The starting design is an 80-residue minibinder set against a DUF4411 family protein from Leptospira.

Target: MPPNPKYCMDTSSYITAWCHHYSPTIFESLWKKVGEALNQGIIISPREVLDELERGSDDLLKWAKLHKAAFVELEEKPQEILSDIMRSHPKIIDLNIAEIQADPYVIALAKHTNTIIVTEEKSAVDSKKKLKIPDVGKNYKVKCIPFGKLIEMEGWKF

Starting binder: SKEAVKKALKFIKKLYKEGKISDEIYDLLIEIIEKYAKGSPTNTPLKKVEKIFAAVGDNAKSEIRLLRFILLVIIAILAN

The binder's helix 4 supplies most of the interface: Arg65 meets a charged patch of the target, Phe69 lies among target Ile93, Glu99, Ile100, Gln101 and Tyr105, and Leu72 and Ala76 rest on a target helix. Binder helix 1 and the following loop, including Lys20, run along target residues 95 to 99.

All structures and binding effects here are computed estimates that await experimental confirmation. Each design changes the reference, the best binder so far.

## Design 1: R65Q

Does R65Q improve or worsen binding?

Prediction: It worsens it greatly.

Arg65 forms salt bridges with target Asp51 and Glu73. Glutamine keeps only a hydrogen bond to Glu73, and two helix 1 contacts also lapse. This patch probably favors a positive charge, despite target Arg47 nearby.

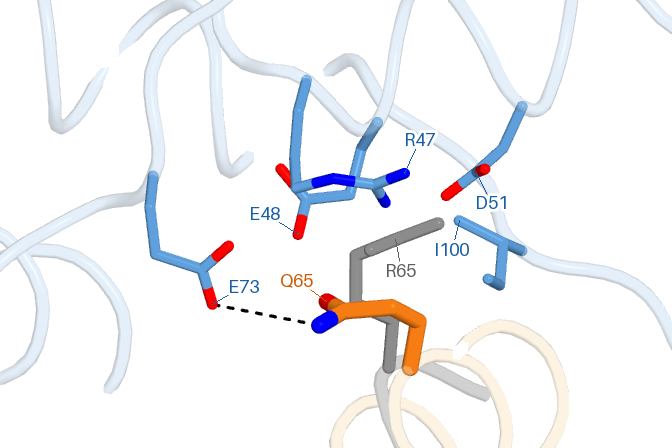
R65Q, old side chain gray and new orange, with target Arg47, Asp51 and Glu73 in blue. Each close-up shows one of several predicted models, with close polar atoms joined by dashes; the description keeps to bonds found in a majority of the models.

## Design 2: F69H and V73L

How should F69H with V73L rank against the reference?

Prediction: Below it.

The smaller, polar His69 hydrogen-bonds to target Glu99, Gln101 and Tyr105 but leaves Ile93, which Leu73 still touches. The binder shifts, and Lys20 loses its salt bridge to target Glu99. Either change could be responsible.

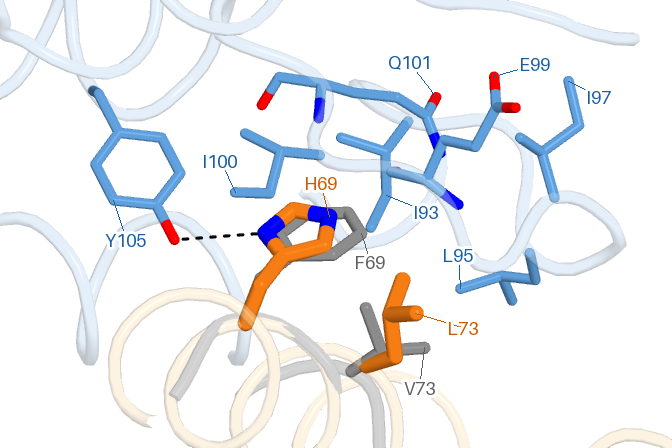
F69H and V73L near target Ile93, Gln101 and Tyr105.

## Design 3: S62K and F69Y

Is S62K with F69Y a gain, a loss or neutral for binding?

Prediction: A gain, and this becomes the reference.

Ser62 has no stable partner, whereas lysine reaches target Glu54 to form a salt bridge. Tyr69 keeps most of phenylalanine's packing and adds a hydrogen bond to target Gln101. Both are plausible benefits, but we cannot divide the credit.

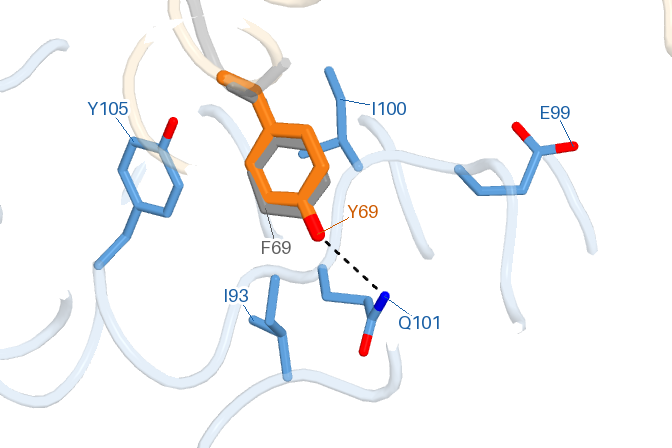
F69Y among target Ile93, Ile100, Gln101 and Tyr105.

## Design 4: A76D

What binding outcome should we expect from A76D?

Prediction: Likely impaired.

Ala76 sits against target Met86. Aspartate only grazes Met86 and Arg87, forming no salt bridge, and binder Ala79 loses touch with Arg87. An unpaired charge probably suits this nonpolar spot poorly.

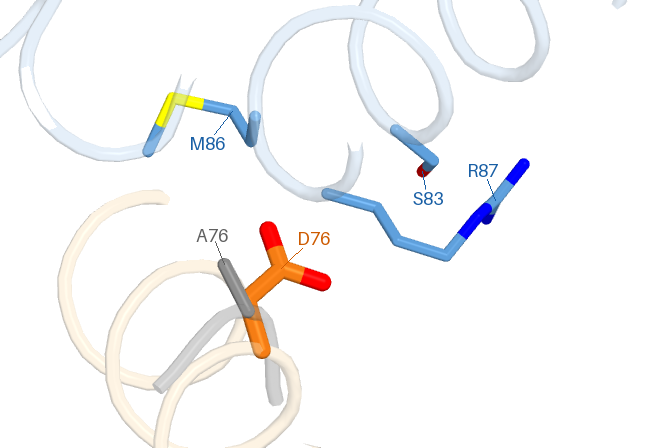
A76D beside target Met86 and Arg87.

## Design 5: R65K and V73T

Does R65K with V73T raise affinity?

Prediction: No, it lowers it.

Lys65 stays positive but pairs with target Glu48 and Glu73, leaving Asp51, and the binder's Lys62 loses its salt bridge. Thr73 brings a polar hydroxyl to valine's place against target Ile93. Charge alone may be insufficient at 65, though threonine could also be the cause.

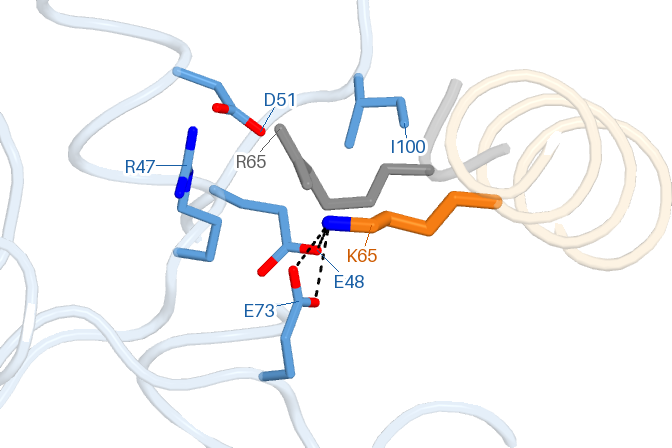
R65K near target Glu48, Asp51 and Glu73.

## Design 6: V73L

Would V73L alone help or hurt the interaction?

Prediction: It would hurt considerably.

Val73 touches target Ile93, and leucine reaches Met86 and Leu95 as well. Yet binder Tyr69 stops packing on Gln101, and Ala79 leaves Arg87. The extra bulk may unsettle its neighbors, so more contacts need not mean a better fit.

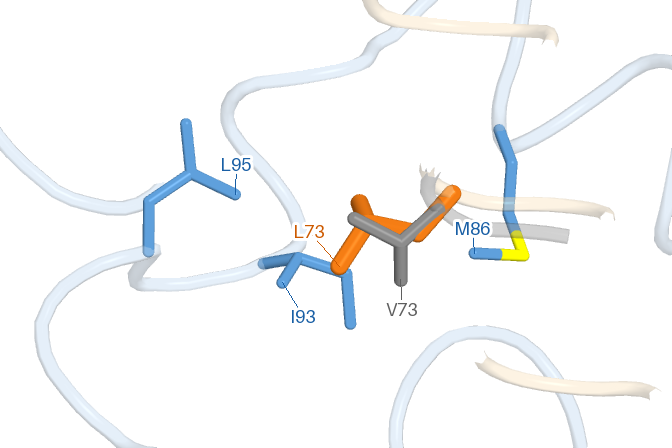
V73L among target Met86, Ile93 and Leu95.

## Design 7: L15H

Can you tell whether L15H improves or worsens binding?

Prediction: It improves it, and we carry it forward.

In helix 1, histidine rests on target Ala98 just as leucine does. Nearby, binder Lys20 switches from packing on Ala98 to hydrogen-bonding with its backbone. The benefit may be indirect, since His15 gains no new partner.

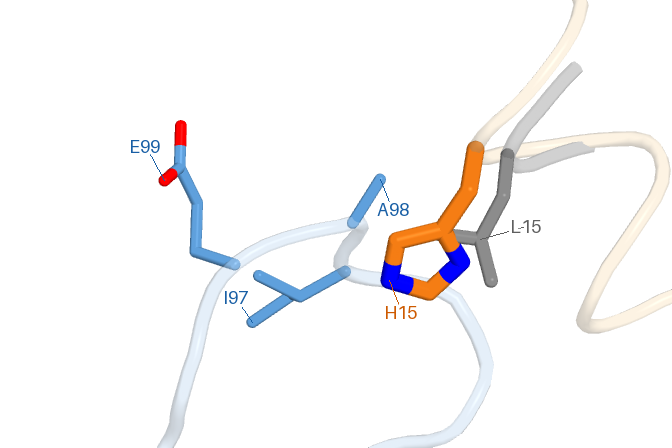
L15H beside target Ala98 and Glu99.

## Design 8: E18D and R65L

Where does E18D with R65L rank for binding?

Prediction: Far below the reference.

The shorter Asp18 loses glutamate's faint contact with target Ala98. Leu65 cannot pair with Asp51 and ends up against target Gln79 as the binder moves and helix 1 changes partners. Losing arginine is the likelier cause, given Design 1.

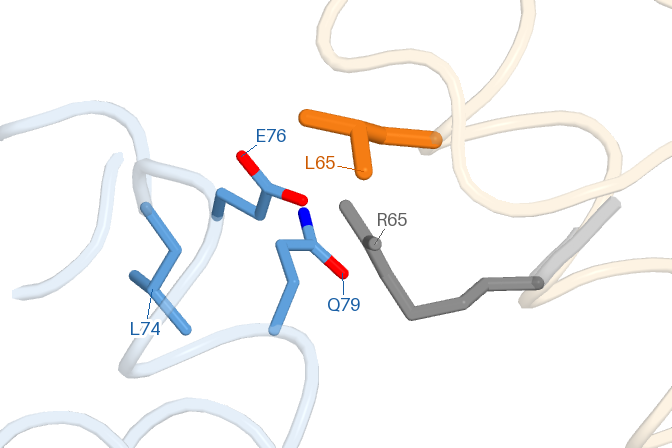
R65L near target Leu74, Glu76 and Gln79, with the old binder superimposed on the new pose.

## Design 9: K14R and Y69F

Would you label K14R with Y69F a gain, a loss or neutral?

Prediction: Neutral, so the reference stays.

Arg14 keeps lysine's contact with target Asn96, adds a hydrogen bond to its backbone and touches Ala98. Phe69 keeps the ring's packing but gives up the hydrogen bond to Gln101. The effects may each be small, or they may cancel.

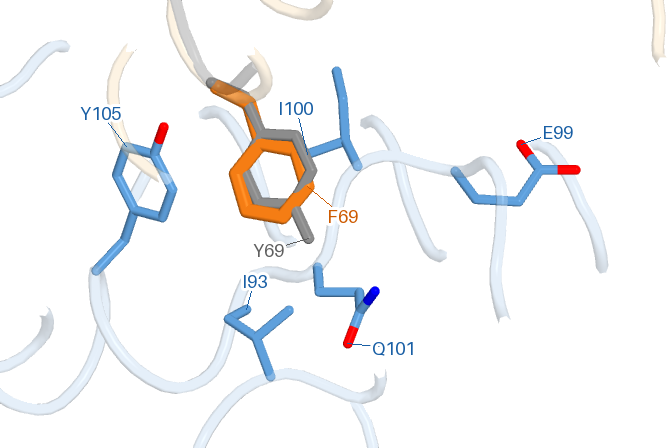
Y69F among target Ile93, Ile100, Gln101 and Tyr105.

## Design 10: L66Q

What is the expected outcome of L66Q?

Prediction: Binding is likely impaired.

Leu66 packs against target Ile100. Glutamine instead hydrogen-bonds to the backbone of Ala98 and Ile100, while binder Lys20 loses its own bond to Ala98. The polar contacts apparently do not repay the lost hydrophobic one.

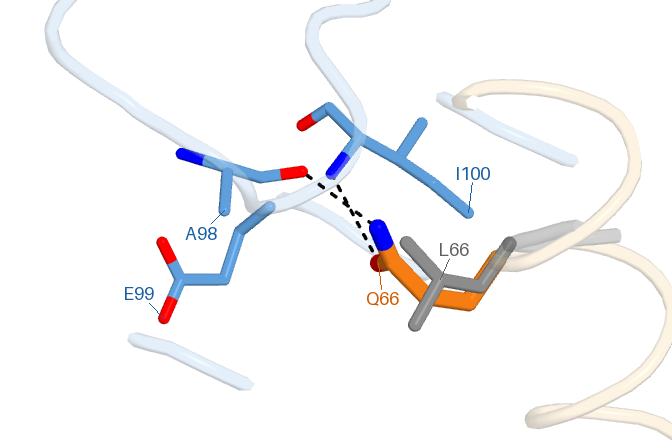
L66Q beside target Ala98 and Ile100.

## Design 11: K20R

Is K20R a gain-of-affinity change?

Prediction: No, affinity falls sharply.

Arginine keeps both of this loop lysine's interactions, the backbone hydrogen bond to target Ala98 and the salt bridge to Glu99, and also packs on Glu99. The contacts do not explain the drop.

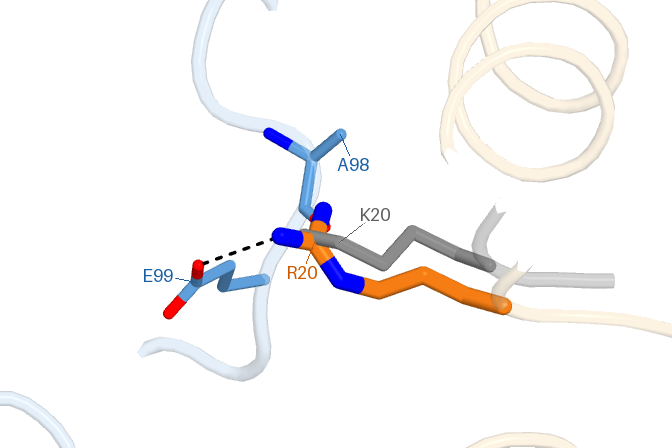
K20R next to target Ala98 and Glu99.

## Design 12: R65Y and V73M

Would R65Y with V73M help or hurt?

Prediction: It would hurt binding badly.

Tyr65 abandons target Asp51 for Glu76 and Gln79, while Met73 extends beyond Ile93 to Leu95. The binder shifts, and helix 1 loses its usual contacts. Removing the charge at 65 and enlarging 73 have each fared poorly alone, so both may contribute.

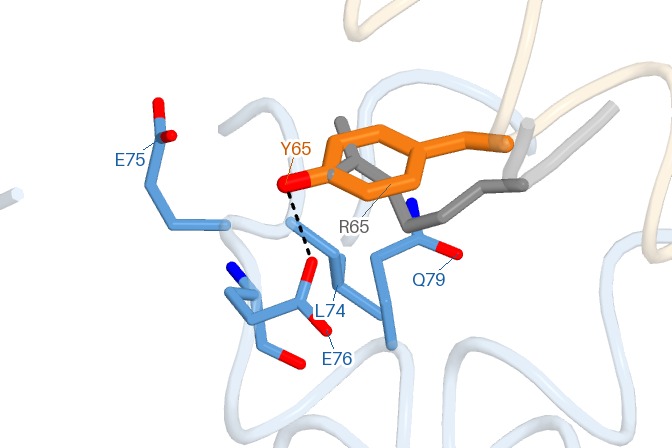
R65Y near target Glu76 and Gln79, with the old binder superimposed on the new pose.

## Design 13: Y69F and L72Y

Does Y69F with L72Y improve or worsen binding?

Prediction: Neither; it looks neutral, and we keep the reference.

Tyr72 retains leucine's packing on target Leu82, Ser83 and Met86, trading Tyr105 for a hydrogen bond to Gln79. Phe69 again lacks the bond to Gln101 but touches Met86. Together with Design 9, this suggests that the ring at 69 matters more than its hydroxyl.

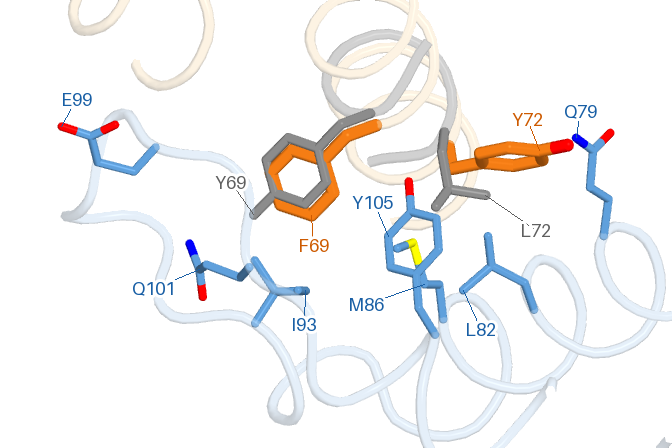
Y69F and L72Y near target Gln79, Leu82, Met86 and Tyr105.

## Design 14: F11W and R68T

How should we rank F11W with R68T?

Prediction: Far below the reference.

Phe11 packs on target Leu95, whereas the larger tryptophan hydrogen-bonds to that residue's backbone and rests on Ala98. Arg68 has no regular partner, and threonine only brushes target Gln79. Binder Lys14, Lys20 and Lys62 each lose a contact. Tryptophan may be disruptive, but this pair cannot isolate it.

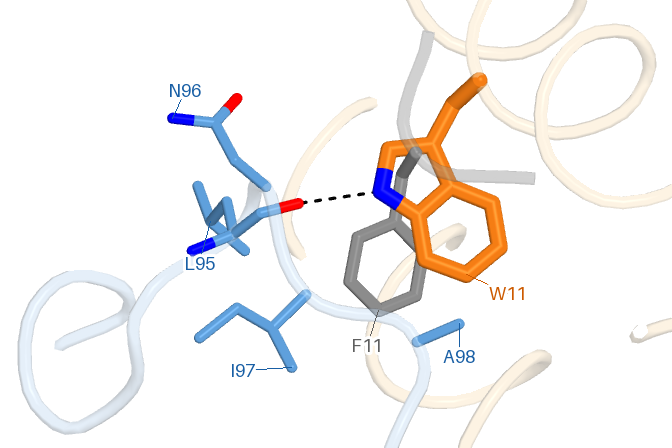
F11W along target Leu95, Asn96 and Ala98.

## Design 15: R65E

Is R65E a gain, a loss or neutral?

Prediction: A loss in binding.

Glutamate turns the like-charge encounter with target Arg47 into a salt bridge, but now faces the negative Asp51 and Glu73. Every replacement at 65 loses the Asp51 salt bridge, which suggests that this pairing matters.

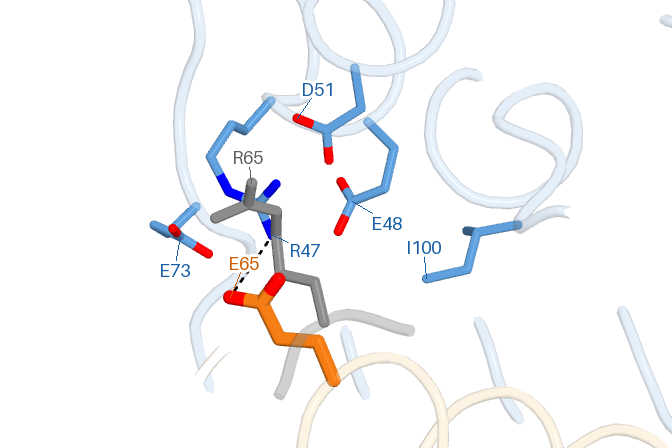
R65E among target Arg47, Asp51 and Glu73.

## Design 16: K14W

What should we expect of K14W relative to the reference?

Prediction: Likely weaker binding.

Tryptophan leaves target Asn96 for Ala98, whose backbone also gains a hydrogen bond from binder His15. Lysine and arginine both reach Asn96, so a flexible, positive side chain may suit position 14 better.

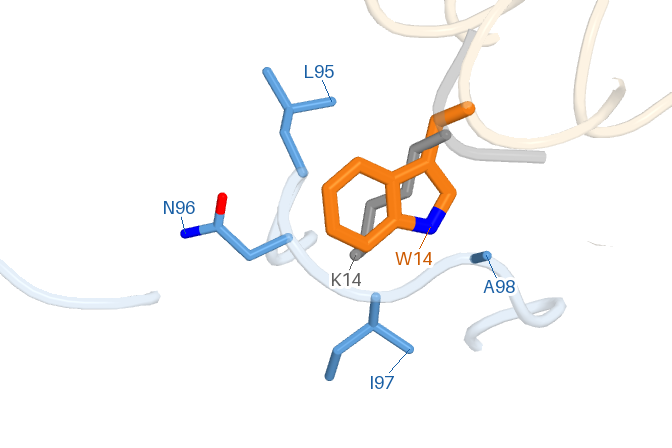
K14W near target Asn96 and Ala98.

## What the target wants

The best design overall is Design 7, carrying L15H, S62K and F69Y, with a confidently modelled interface.

Final binder: SKEAVKKALKFIKKHYKEGKISDEIYDLLIEIIEKYAKGSPTNTPLKKVEKIFAAVGDNAKKEIRLLRYILLVIIAILAN

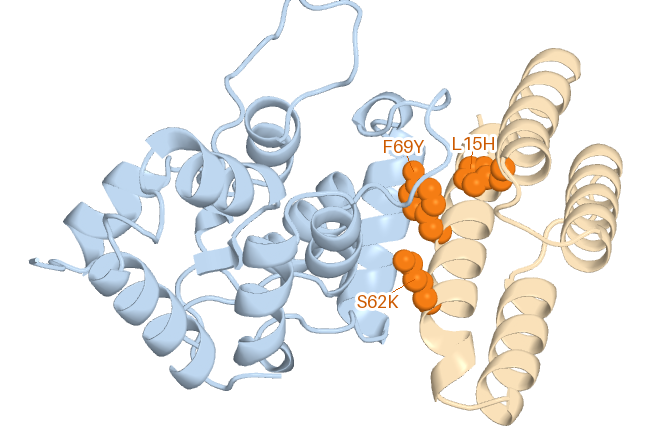
The final complex, target pale blue and binder pale orange, with side chains changed from the start as orange spheres.

On binder helix 4, the predictions favor arginine at 65 facing target Asp51, and tyrosine or phenylalanine at 69 against Ile93, Ile100, Gln101 and Tyr105. Around these they favor nonpolar packing: leucine at 66, a compact valine at 73 and alanine at 76. Position 72 appears to accept leucine or tyrosine. Lysine at 62 offers a salt bridge to target Glu54, though its separate value is untested.

Along the target's 95 to 99 loop, they favor histidine at binder position 15, lysine at 20, and lysine or perhaps arginine at 14, with Phe11 left on target Leu95.

They weigh against replacing Arg65, enlarging Val73, and placing glutamine at 66, aspartate at 76, arginine at 20 or tryptophan in helix 1. An added hydrogen bond or contact often fails to improve predicted binding when an existing one is displaced.